Designing a nanobody against a Mesorhizobium winged helix-turn-helix regulator

The target was a winged helix-turn-helix transcriptional regulator from an unclassified Mesorhizobium, possibly just one domain of the protein.

Target sequence: MLPCRICGRSTVVALAEEDRSEKLPSYAASAAGLLAAMGNEKRLLSLFIMAKGEIRVRDLAFRVGLSQPALSQHLVMLRKFDLVAKRRERNTTFYSCTDRALKLIQLLERWVENDMLSDLNP

Starting nanobody (VHH): EVQLVESGGGLVQAGGSLRLSCAASGSITLVLLTGWYRQAPGKQRVVVASISTLDRIRYSNSVKGRFTISRDNAKNTVYLQMNSLKPEDTAVYYCWLRQLFSPPYWGQGTQVTVSS

The site was largely helical, joining the target's Glu41 to Lys52 stretch with its C-terminal region around Ile105 to Leu120. The starting binder met it with all three CDRs and part of the framework. Numbering runs sequentially along each chain, without an antibody scheme.

All structures and binding outcomes here were computed predictions, and none was measured. Each candidate was built from and compared with the reference, the best design so far, initially the starting nanobody. All substitutions were in the binder.

1. Leu30Ile/Leu54Phe ranked lower than the reference. In CDR1, Leu30 had rested on the target's Leu44, Leu45 and Phe48, whereas Ile30 left that hydrophobic patch. In CDR2, Phe54 reached more target surface, including Phe48 and Ala51, but lacked Leu54's backbone hydrogen bond to Glu109. The added bulk apparently did not repay these losses.

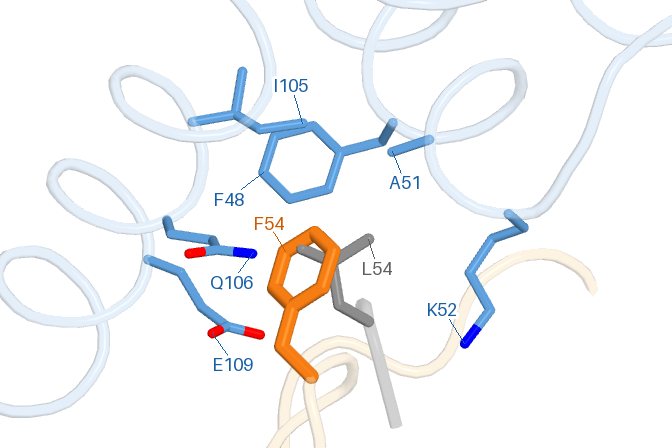
Leu54Phe near target Phe48, Ala51 and Glu109, with the old side chain gray, the new one orange and target residues blue. Dashes in these pictures mark polar contacts in a single prediction; only those that persist from model to model count as bonds in the text.

2. Ser52Thr/Arg58His left predicted affinity essentially unchanged, and the reference stayed. Thr52 retained a hydroxyl and, like serine, hydrogen-bonded to the target's Glu109. His58 gave up arginine's salt bridge with target Glu113, suggesting that this pairing was dispensable while the binder's Arg56 could serve the same glutamate.

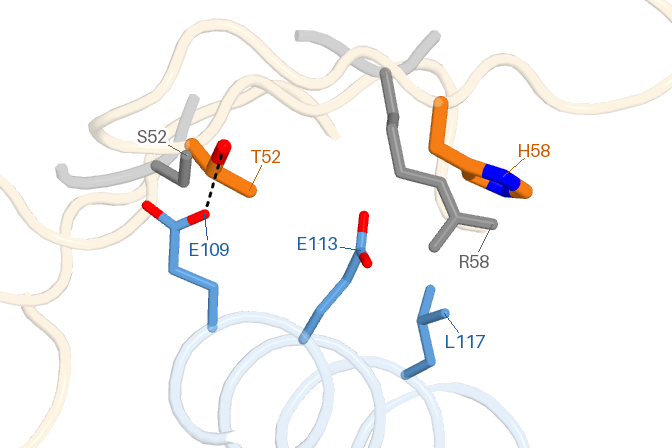
Ser52Thr/Arg58His with target Glu109, Glu113 and Leu117.

3. With Thr29Gly/Arg56Trp, predicted affinity fell. Thr29 in CDR1 had hydrogen-bonded to the target's Glu41, and Arg56 in CDR2 had formed a salt bridge with Glu113. Glycine lacks the hydroxyl and tryptophan the charge, but the complex could not be placed reliably, so the new contacts were unknown.

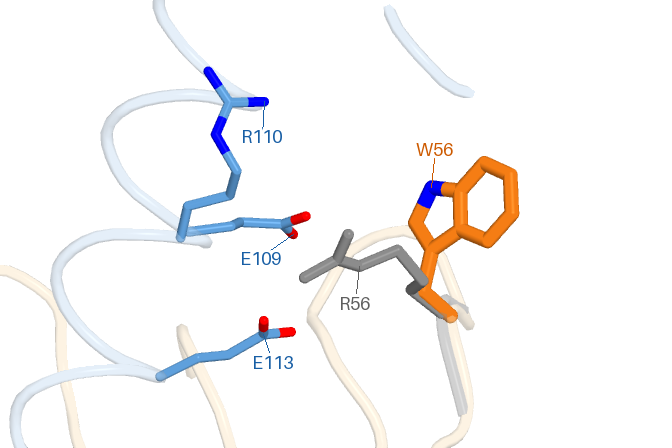
Arg56Trp, overlaid on the earlier design's pose, near target Glu109, Arg110 and Glu113.

4. The predicted effect of Leu33Gln/Arg56Lys was strongly negative. Leu33 in CDR1 had lain against the target's Val112, Glu113 and Met116, a partly greasy surface that a polar amide might suit poorly. Lysine preserved the charge at 56, though not arginine's hydrogen-bonding geometry. No dependable binding arrangement emerged to test either explanation.

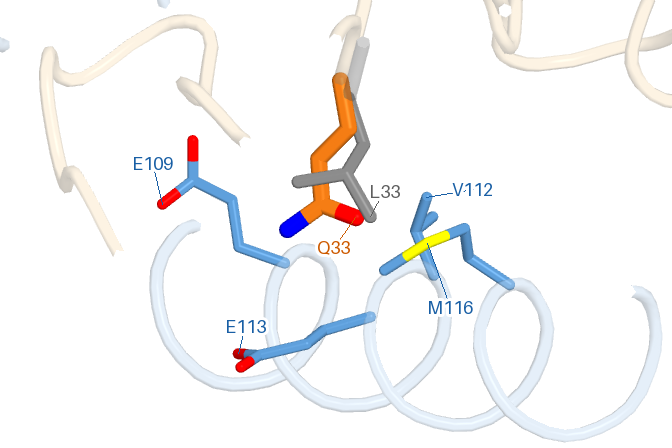
Leu33Gln beside target Val112, Glu113 and Met116.

5. Asp55Ser/Leu100Ala lowered predicted affinity. Asp55 in CDR2 had formed a salt bridge with the target's Lys52, while Leu100 in CDR3 had only grazed Leu44 and Leu108. Neither smaller replacement held a lasting contact. The lost charge pair was a plausible cause, though it was not tested alone.

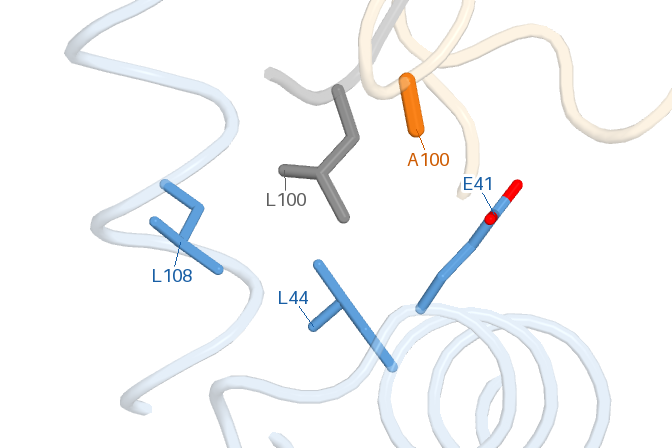
Leu100Ala near target Glu41, Leu44 and Leu108.

6. Leu32Ile/Leu33Asp ranked far lower. Leu32 in CDR1 had nestled against the target's Phe48, Leu108 and Val112, and isoleucine branches differently. Aspartate at 33 would bring a negative charge toward target Glu113 and its hydrophobic neighbours. Repulsion was a reasonable inference, but the model gave no trustworthy geometry.

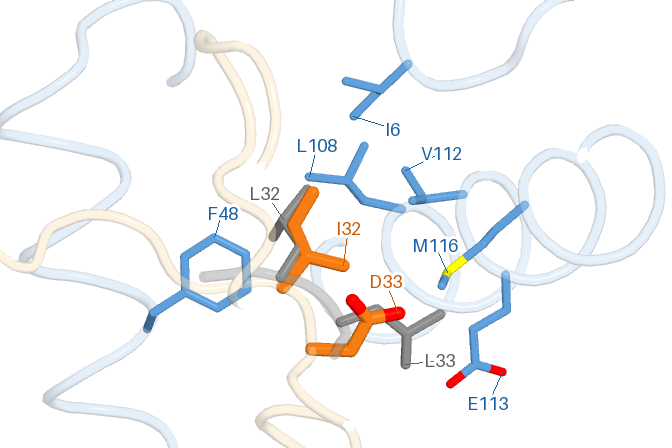
Leu32Ile/Leu33Asp with target Phe48, Leu108, Val112, Glu113 and Met116.

7. For Leu33Asn/Arg56Thr, the predicted effect was negative. An amide replaced the leucine lying on the target's Val112 and Met116, and a short neutral side chain replaced the arginine paired with Glu113. The binder's placement was uncertain, so neither change could be singled out.

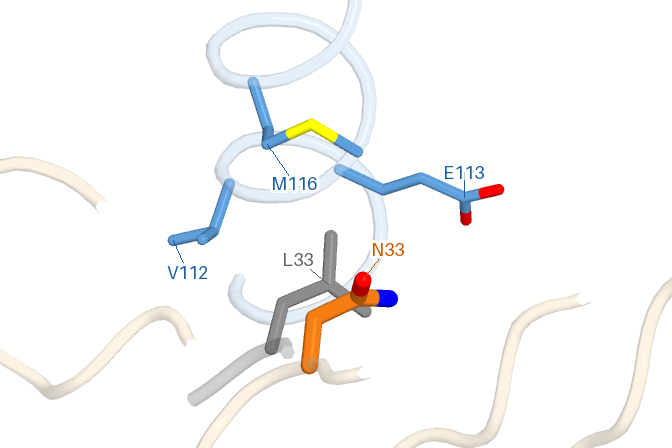
Leu33Asn facing target Val112, Glu113 and Met116.

8. Predicted affinity fell with Leu30Arg/Leu32Phe. Both leucines had covered the target's Phe48. Arg30 kept only target Leu45, and Phe32 found no stable partner. The binder's Thr53 also lost its backbone hydrogen bond to target Glu109. A charge and a larger ring seemed to fit this hydrophobic patch less well than the leucines.

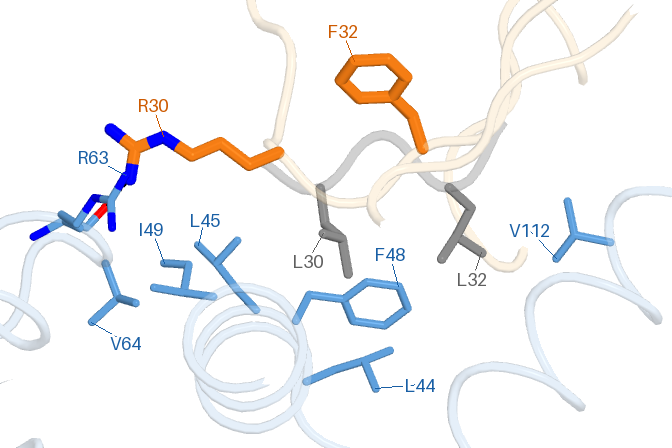
Leu30Arg/Leu32Phe around target Leu44, Leu45, Phe48 and Val112.

9. Thr29Tyr/Arg58Pro ranked lower. Tyr29 lost threonine's hydrogen bond to the target's Glu41 and merely brushed Leu45, while Pro58 could not form the salt bridge with Glu113. Since candidate 2 had tolerated losing that bridge, the bulky tyrosine or proline's backbone constraint seemed the likelier cause.

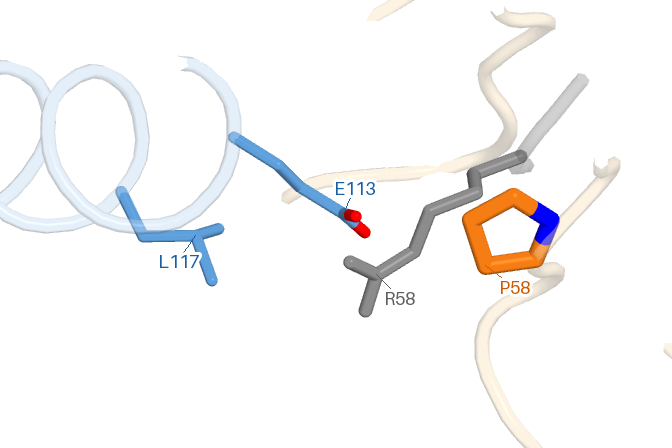
Arg58Pro near target Glu113 and Leu117.

10. Leu33Ser/Thr53His raised predicted affinity and became the reference, with both substitutions carried forward. Ser33 gave up leucine's packing and made no persistent contact. In CDR2, His53 kept threonine's contact with target Phe48 and its backbone hydrogen bond to Glu109. It also hydrogen-bonded to the Phe48 backbone and engaged target Lys52 through packing and a backbone hydrogen bond. A ring that both packs and hydrogen-bonds may have suited this spot, and leucine at 33 was evidently not essential.

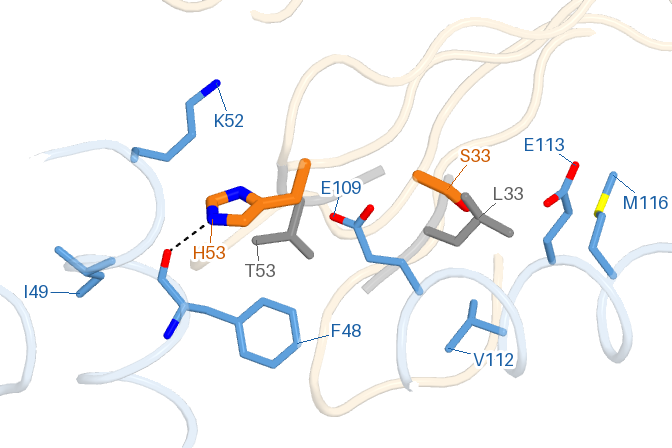
Leu33Ser/Thr53His with target Phe48, Lys52, Glu109, Val112 and Glu113.

11. Predicted affinity fell sharply with Ser50His/His53Thr, and the complex could no longer be modelled with confidence. Ser50 in CDR2 had only skimmed the target's Glu113. Restoring threonine removed the ring that had engaged target Phe48 and Lys52. This was consistent with an important His53, although the added bulk at 50 confounded the comparison.

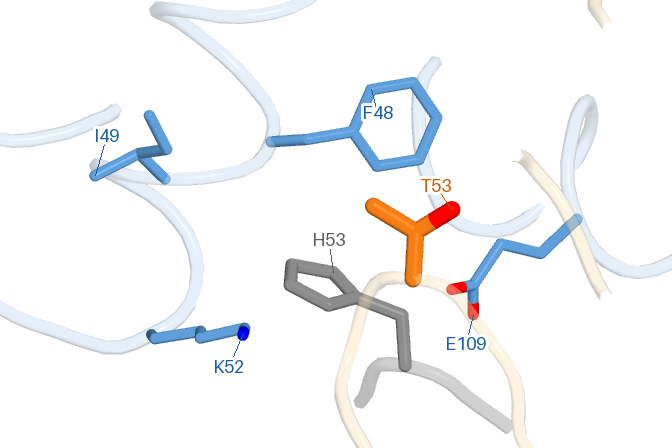
His53Thr beside target Phe48, Lys52 and Glu109.

12. Asp55Tyr/Phe101Pro had a strongly negative predicted effect. It removed the acid paired with the target's Lys52 and the CDR3 ring lying on Glu41 and Leu45. Proline could also have reshaped that loop, but the predicted structure was too uncertain to show this.

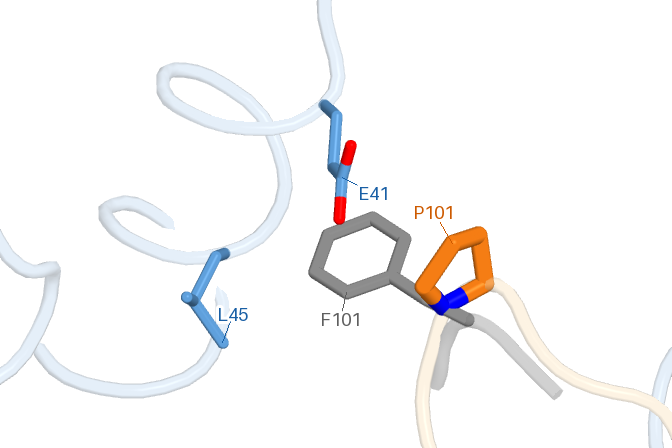
Phe101Pro near target Glu41 and Leu45.

13. Ser50Phe/Ser52Ala ranked lower. Phe50 gained packing against the target's Glu113 and Met116, but Ala52 lost the hydrogen bond to Glu109. Together with the tolerated threonine in candidate 2, this suggested that a hydroxyl at binder position 52 was useful.

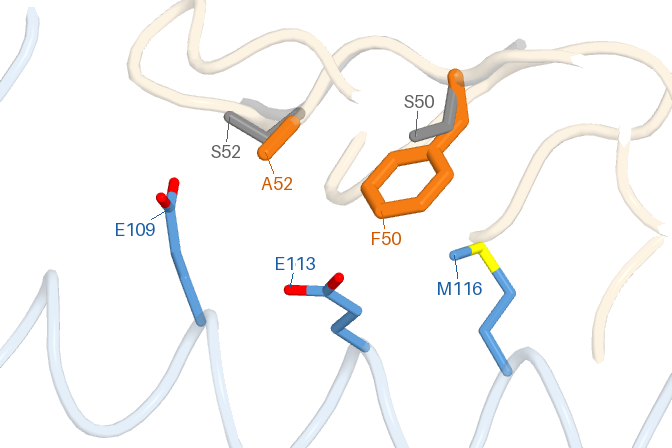
Ser50Phe/Ser52Ala with target Glu109, Glu113 and Met116.

14. Ser50His/Arg56Tyr reduced predicted affinity. His50 hydrogen-bonded to the target's Glu113, but Tyr56 lost arginine's salt bridge to that residue and its packing on Arg110. Framework Arg45 also lost hydrogen bonds to target Leu120 and Asn121. Because His50 was accommodated here, the collapse of candidate 11 pointed more toward the loss of His53.

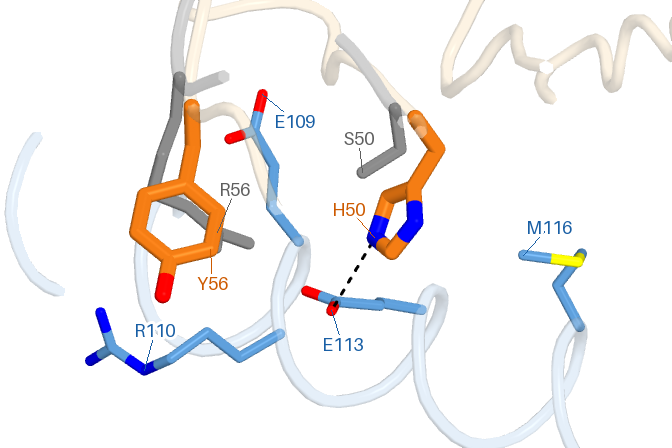
Ser50His/Arg56Tyr among target Glu109, Arg110, Glu113 and Met116.

15. The predicted effect of Leu100Phe/Phe101Arg was neutral, so neither substitution was kept. Phe100 retained leucine's contacts with the target's Leu45 and Phe48 and added Leu44. Arg101 exchanged phenylalanine's packing for a salt bridge with target Glu41. The CDR3 tip apparently had more than one way to cover this mixed surface.

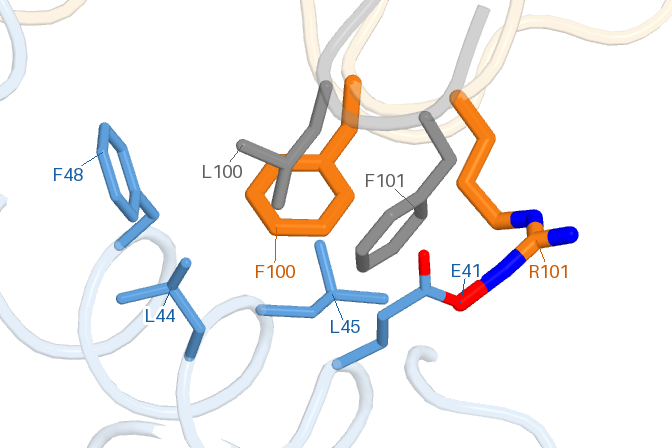
Leu100Phe/Phe101Arg against target Glu41, Leu44, Leu45 and Phe48.

16. With Arg98Leu/Leu100Ile, predicted affinity rose substantially, and both substitutions passed into the new reference. Arg98 in CDR3 had touched the target's Val112 and formed a salt bridge with Asp119. Leu98 surrendered the bridge but lay against both Val112 and Met116. Ile100 kept the contacts with target Leu45 and Phe48, and the binder's Ser33 gained a hydrogen bond to Glu113. Replacing a charge beside hydrophobic residues plausibly helped, though the two substitutions were never separated.

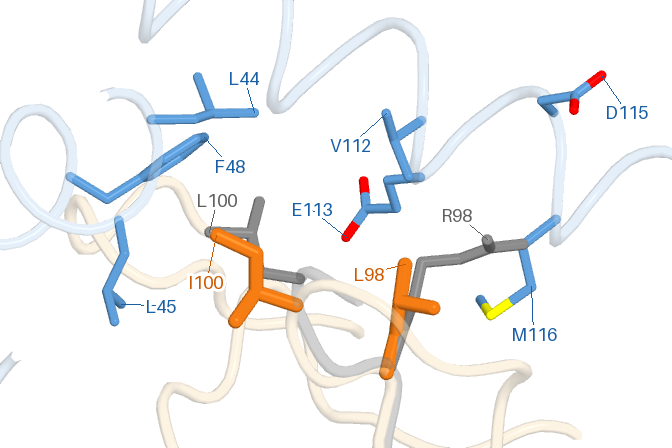
Arg98Leu/Leu100Ile with target Leu45, Phe48, Val112 and Met116.

17. Ser52Asn/Phe101Thr ranked far lower. Asn52 still hydrogen-bonded to the target's Glu109 but no longer packed against it, and the binder's His53 and Leu54 lost their backbone hydrogen bonds to that glutamate. Thr101 abandoned phenylalanine's contacts with target Glu41, Leu44 and Leu45. Both CDR2 and CDR3 thus appeared to have loosened.

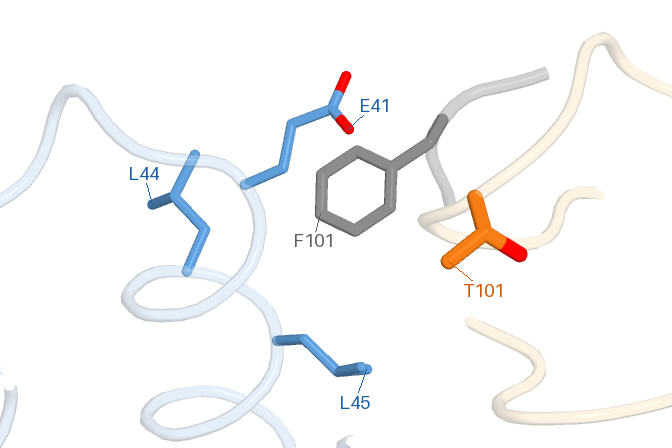
Phe101Thr near target Glu41, Leu44 and Leu45.

The best design overall was candidate 16, carrying Leu33Ser/Thr53His/Arg98Leu/Leu100Ile. It ranked far higher than the starting nanobody, and its interface was predicted with confidence.

Final sequence: EVQLVESGGGLVQAGGSLRLSCAASGSITLVLSTGWYRQAPGKQRVVVASISHLDRIRYSNSVKGRFTISRDNAKNTVYLQMNSLKPEDTAVYYCWLLQIFSPPYWGQGTQVTVSS

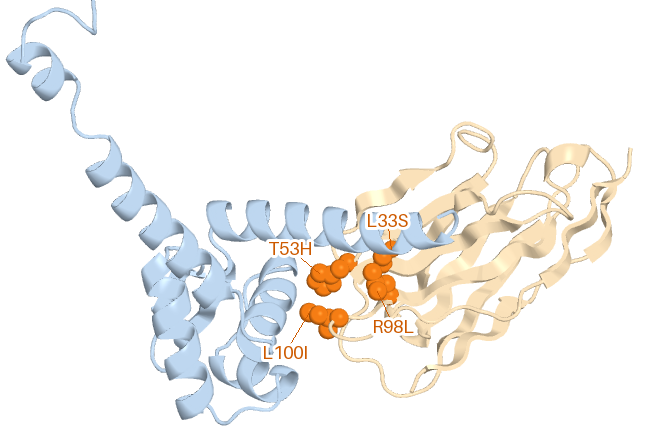
The final complex, with the target pale blue, the binder pale orange and side chains that differ from the start as orange spheres.

The predictions favored hydrophobic cover for two target patches, although paired substitutions left individual contributions uncertain. The patch formed by Leu44, Leu45 and Phe48 was served by binder Leu30, Leu32, Ile100 and Phe101. The other, comprising Val112, Met116, Leu117 and Leu120, was served by binder Leu98, Trp96 and Pro104, with framework Tyr37, Val47 and Trp106.

Polar partners completed the preferred interface. Target Glu109 took a small hydroxyl side chain at binder position 52 and backbone hydrogen bonds from 53 and 54. Histidine at 53 and aspartate at 55 suited target Lys52, while Ser33 and the apparently replaceable Arg58 met Glu113.

The predictions argued against an amide or acid at binder position 33, a large ring at 50, replacing the leucines at 30 and 32, and removing the acid at 55 or the hydroxyl at 52. Every candidate that replaced Arg56 ranked lower, although its salt bridge was absent from the final model. At 101, they favored a side chain long enough to reach the target, phenylalanine or possibly arginine, over proline or threonine.